# Nanobody variants against hydroxyacylglutathione hydrolase GloC

Target, GloC from Pseudomonadota: MYGFPNVRSFIPDRWLAQGDTVRFGNVELQVLHCPGHTPGHVVFFSDAARLAFVGDVLFKGSVGRTDFPRGDFDALMDSIRLKLWPLGDDVTFISGHGPSSTFGEERKYTPFLSGRFG

Starting nanobody (both chains numbered sequentially): QVQLVESGGGLVQPGGSLRLSCAASGITGDVLATGWYRQAPGKQRELVARSVLGDTPYYADSVKGRFTISRDNDKSTVYLQMNSLKPEDTAVYYCNILEVDIRRGTLNLSWGQGTQVTVSS

Nothing was tested experimentally; all structures and effects on binding were computed.

## L107E

When L107E was introduced into the starting nanobody, the initial reference, predicted binding declined sharply. In CDR3, L107 had rested against target F24, V27 and F53, with backbone hydrogen bonds to F24 and N26. The variant could not be placed reliably, probably because a carboxylate is costly to bury among these nonpolar side chains.

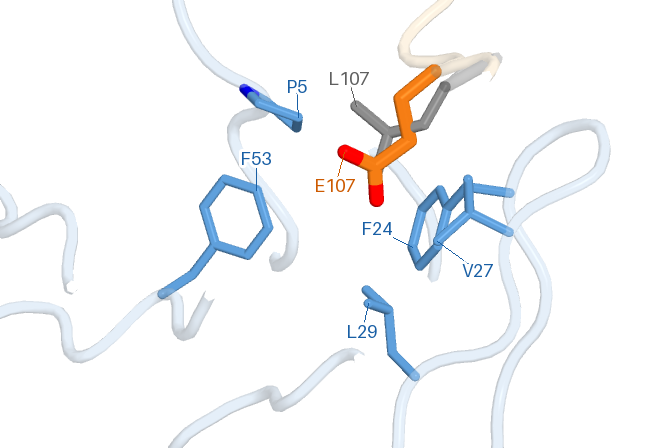
L107E overlaid on the earlier pose near target F24, V27 and F53, with the old side chain gray, the new one orange and target residues blue. In every panel, a dashed line is a polar contact in that particular model; some don't hold up in repeat predictions, and the text doesn't count them.

## D55K+L109T

With D55K+L109T, the binder was predicted to grip the target far worse. D55 in CDR2 had contacted target P99 and hydrogen-bonded to S100, including its backbone. L109 in CDR3 had lain against target A48 and A49, its backbone bonded to N26. No dependable binding mode emerged. Lysine cannot accept hydrogen bonds as aspartate does, and threonine offers less nonpolar surface than leucine, so either could have been responsible.

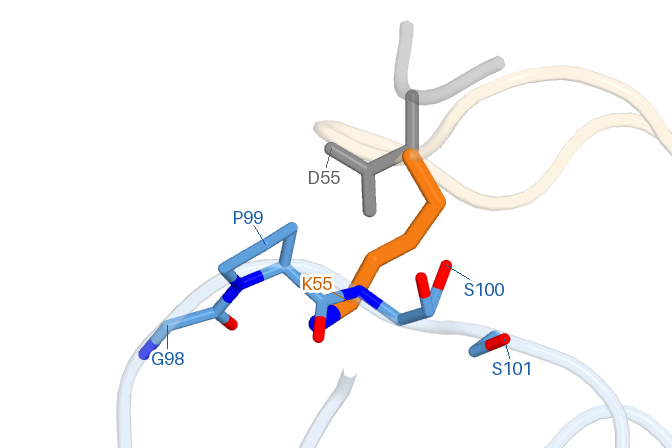
D55K overlaid on the earlier pose near target P99 and S100.

## R50W+L107Y

Following R50W+L107Y, the binder was expected to bind much less tightly. Binder R50 in CDR2 had hydrogen-bonded to target T92 and the backbones of target A49, R50 and D90. The variant's placement was uncertain. Large, rigid rings may have crowded either this site or the hydrophobic patch around binder position 107.

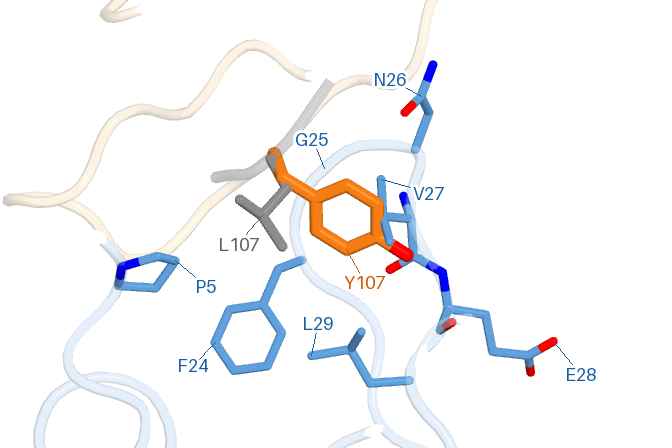
L107Y overlaid on the earlier pose near target F24, V27 and L29.

## V100D

No effect on affinity was expected from V100D. V100 in CDR3 had only grazed target F4, and aspartate made no persistent contact. With little to lose and its charge presumably in solvent, the variant matched the reference but did not replace it.

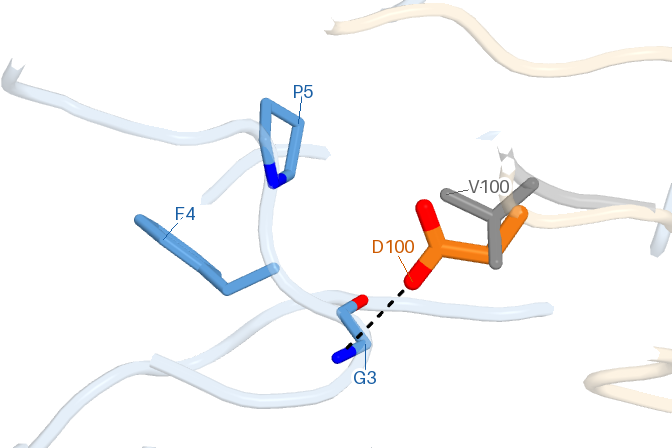
V100D near target G3, F4 and P5.

## D30L+I102V

Compared with the reference, D30L+I102V showed a predicted loss of affinity. Position 30 in CDR1 went from no lasting contact to brushing target G3. Position 102 in CDR3 exchanged a faint touch on target F10 for packing against P5. These contacts did not explain the decline.

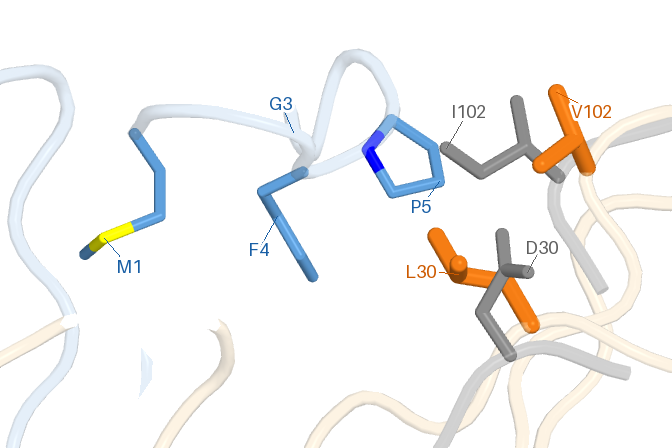
I102V and D30L near target G3, F4 and P5.

## L32I+N108I

The binder bearing L32I+N108I was modelled to engage the target about as tightly as the reference. L32 in CDR1 had nestled against target F4, F53 and I94, whereas isoleucine just reached P5 and I94. In CDR3, I108 skimmed target N26 and V27, without asparagine's hydrogen bond to N26. The thinner contacts left the neutral result unexplained, and the reference stayed.

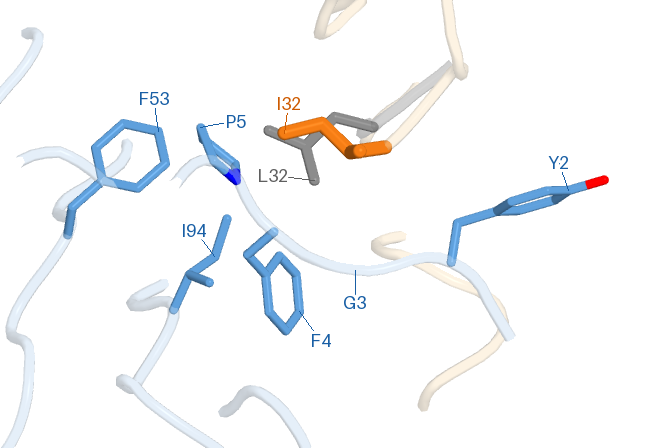
L32I near target F4, P5, F53 and I94.

## L98M+L107M

When L98M+L107M was introduced, predicted binding improved. L98 in CDR3 had been only loosely near target V27, A49 and L51, while methionine settled against V27 and L51. M107 kept leucine's contacts and also reached target L29, although binder T106 eased away from target G25. Long, flexible side chains plausibly filled this hydrophobic surface better, but neither mutation could be credited alone. This variant became the reference.

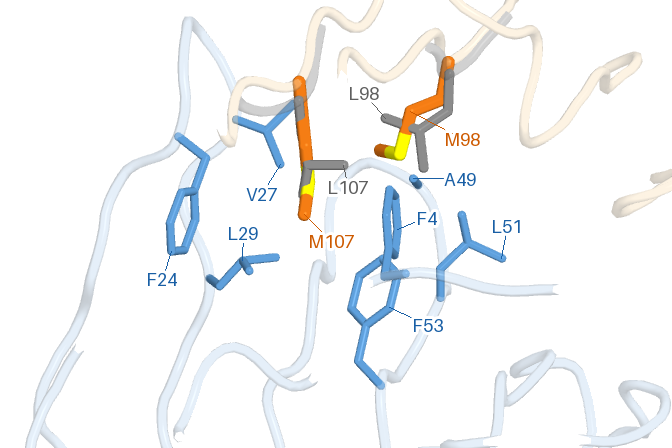
L107M and L98M near target F24, V27, L29, L51 and F53.

## G105Y+M107I

With G105Y+M107I, the binder was predicted to grip the target worse. Glycine in CDR3 had scarcely met target F24, while tyrosine lay against F10. I107 also reached F10 but gave up target L29, F53 and the backbone bond to F24. New contacts from binder V100, T106 and N108 did not compensate. The shorter, branched isoleucine may have fitted poorly, though tyrosine could also have disturbed the loop.

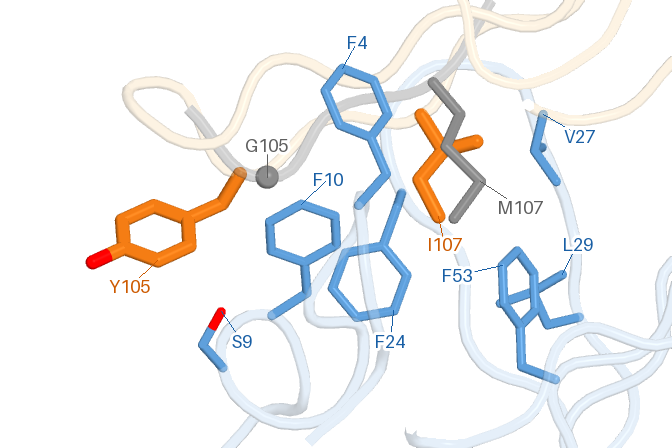
M107I and G105Y near target F10, F24, L29 and F53.

## L53I

Following L53I, the binder was expected to bind about as tightly as the reference. This CDR2 position traded marginal contact with target Y2 and G3 for marginal contact with M1, suggesting that side-chain shape mattered little there. Binder D55 sat closer to target S100, while V52 lost target I94 and M107 lost its backbone bond to F24. The mutation was not kept.

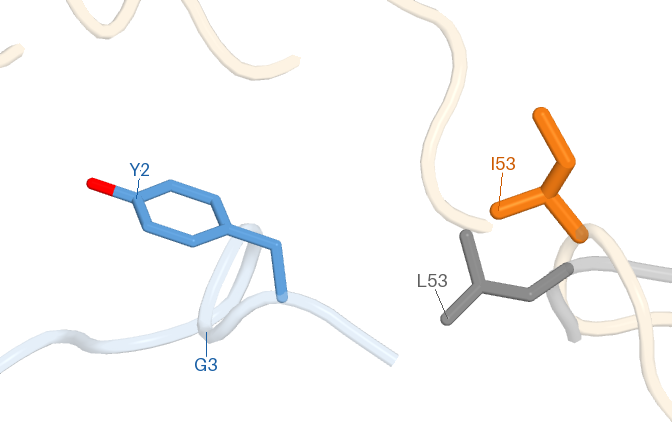
L53I near target Y2 and G3.

## D55V+M107L

The predicted effect of D55V+M107L on affinity was detrimental. Valine touched target S100 but lost aspartate's hydrogen bonds and its contact with P99. Returning to leucine at 107 gave up target L29 and the backbone bond to F24. Both losses were plausible causes, so the variant did not isolate methionine's value.

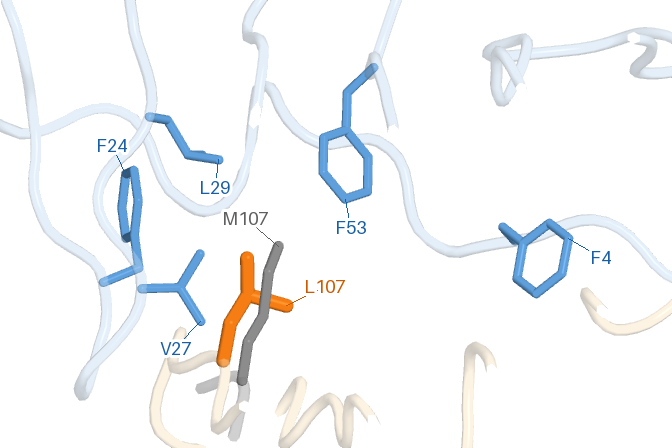
M107L near target F24, V27, L29 and F53.

## T106Q

Compared with the reference, T106Q showed essentially no change in predicted affinity. Threonine in CDR3 had lightly touched target F24 and G25, and glutamine formed a hydrogen bond to the G25 backbone. An exposed bond may merely replace one to water, which would account for the lack of gain. T106 was retained.

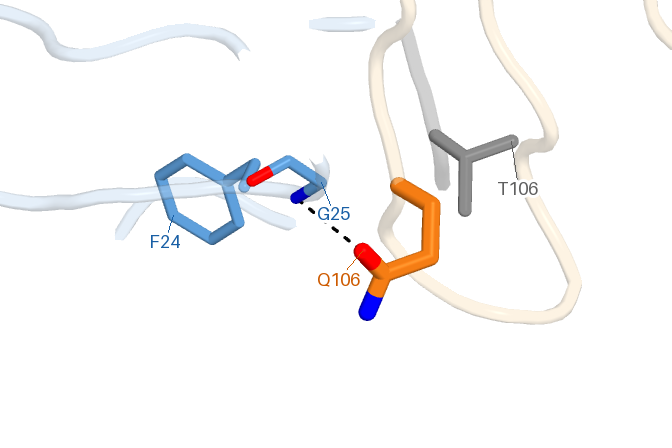
T106Q near target F24 and G25.

## G105D

The binder bearing G105D was modelled to engage the target about as tightly as the reference. Glycine had skirted target F24, and aspartate made only glancing contact with F10 and F24. The position appeared peripheral enough to tolerate a charge, and the reference was unchanged.

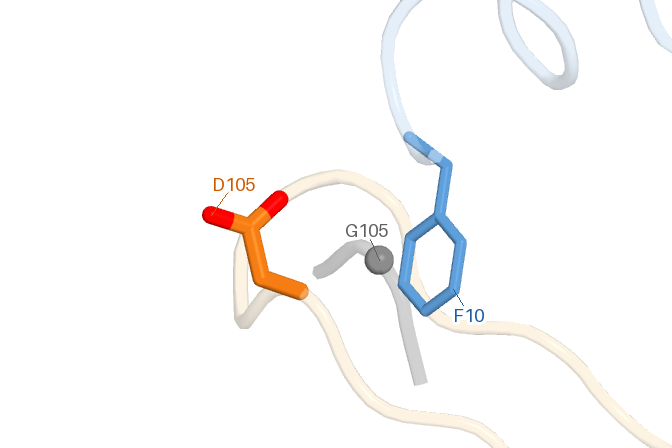
G105D near target F10.

## Y58D+G105S

When Y58D+G105S was introduced, predicted binding declined. Y58 in CDR2 had covered target D90 and T102, while aspartate kept only T102. S105 gained contact with target F10, and binder D61 formed a salt bridge with target K108. Since position 105 had tolerated aspartate, Y58D was the likelier cause, removing a broad ring and putting negative charge near target D90.

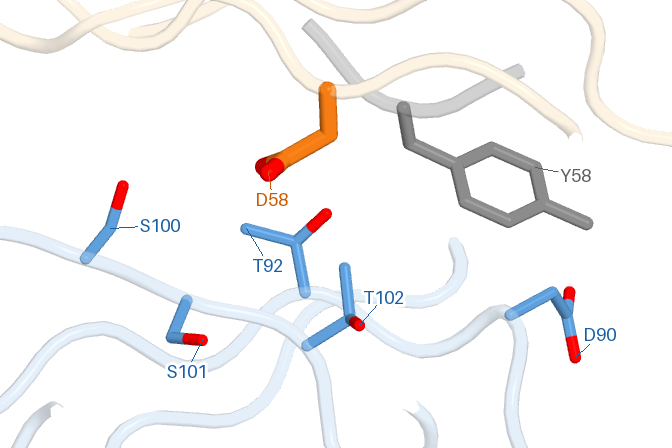
Y58D near target D90 and T102.

## M98F

With M98F, the binder was predicted to grip the target better. Phenylalanine kept methionine's contacts with target V27 and L51 and added A49 and F53. Binder M107 reached target V7 but lost its backbone bonds to F24 and N26. Binder T106 bonded to the target G25 backbone, and V52 shifted from target T92 to S100. Fuller burial of the hydrophobic surface by the ring apparently outweighed the lost bonds, and this variant became the reference.

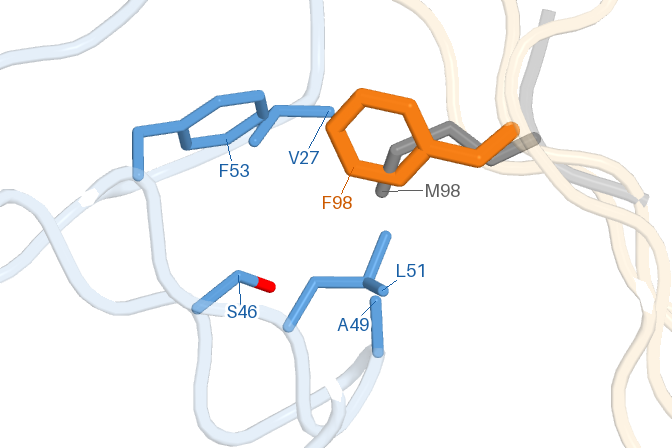
M98F near target V27, A49, L51 and F53.

## L109R

Following L109R, the binder was expected to bind far less tightly. Leucine had covered target A48 and A49 while its backbone bonded to N26. The arginine variant had no well-defined position on the target. A long, charged side chain probably suited the small nonpolar alanines poorly, consistent with the large loss in the variant containing L109T.

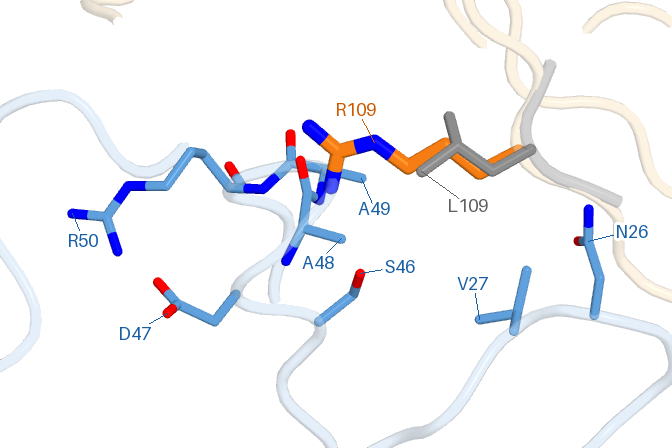
L109R overlaid on the earlier pose near target N26, A48 and A49.

## L32Y

The predicted effect of L32Y on affinity was detrimental. In the current reference, leucine contacted target F53 and I94. Tyrosine kept I94 but exchanged F53 for F4, and binder M107 lost target V7. As isoleucine had also lost F53 without an overall penalty, albeit alongside N108I, tyrosine's bulk or hydroxyl seemed the likelier problem.

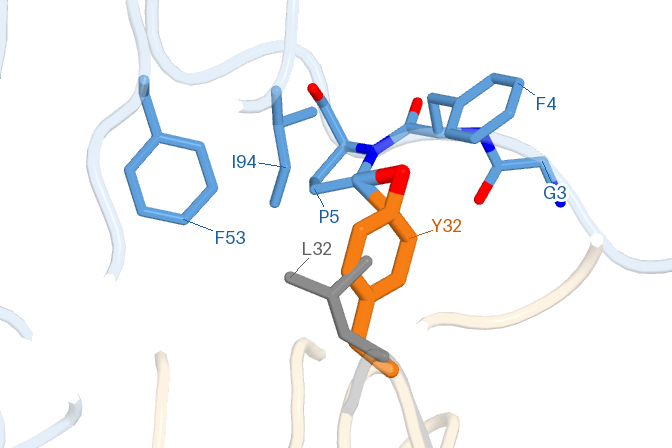
L32Y near target F4, F53 and I94.

## R50S

Compared with the reference, R50S showed a predicted gain in affinity. The binder's arginine had hydrogen-bonded to target T92 and the backbones of target A49 and R50, and had leaned on target R50, L51 and T92. Serine only brushed T92. However, binder L47 now met target R50, and binder V52 moved from target S100 onto L51 and T92.

Removing a bulky cation beside the target's own arginine may have relieved repulsion and let neighboring residues close in. Tryptophan, tried earlier with L107Y, would not have freed that space. This variant became the reference.

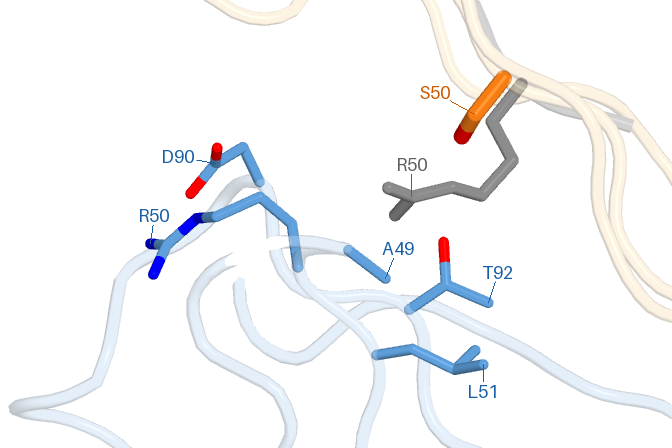
Binder R50S near target A49, R50, L51 and T92.

## Final design

The best design carried R50S+L98F+L107M, with position 98 reached by way of methionine. It was predicted to bind far better than the starting nanobody, through a confidently modelled interface.

Final nanobody: QVQLVESGGGLVQPGGSLRLSCAASGITGDVLATGWYRQAPGKQRELVASSVLGDTPYYADSVKGRFTISRDNDKSTVYLQMNSLKPEDTAVYYCNIFEVDIRRGTMNLSWGQGTQVTVSS

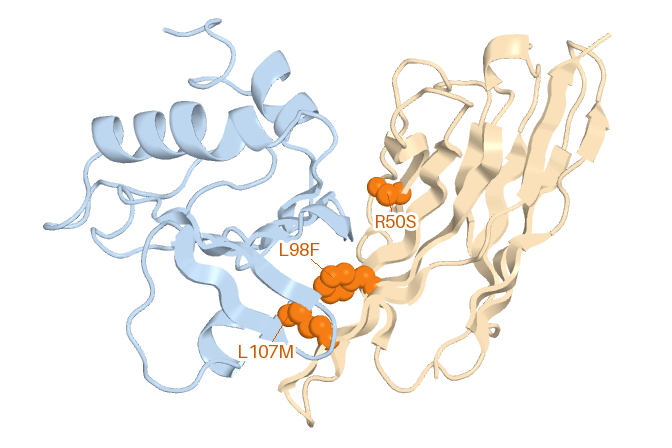
The final complex, with the target pale blue, the binder pale orange and side chains differing from the start as orange spheres.

## What the predictions favored

The predictions favored thorough nonpolar coverage of the target's hydrophobic strands. At binder position 98, an aromatic ring did best, spanning target V27, A49, L51 and F53. Position 107 suited flexible methionine, which ended against target F10, F24, V27 and L29, although its benefit was never isolated. Leucine served at 109 against target A48 and A49, and a compact aliphatic residue at 32 beside target F53 and I94.

Near target R50, the predictions favored a small, neutral side chain at binder position 50, with binder Y37 and L47 meeting that arginine and V52 covering target L51, T92 and I94. They also supported keeping D55 as a hydrogen-bond acceptor for target S100, and Y58 over target D90 and T102, though both were changed only in double mutants.

The changes to avoid were glutamate at 107, arginine at 109 and tyrosine at 32, along with paired bulky aromatics at 50 and 107. The single mutations at 53, 100, 105 and 106 made little difference. Overall, the predictions rewarded a close hydrophobic fit more than added hydrogen bonds.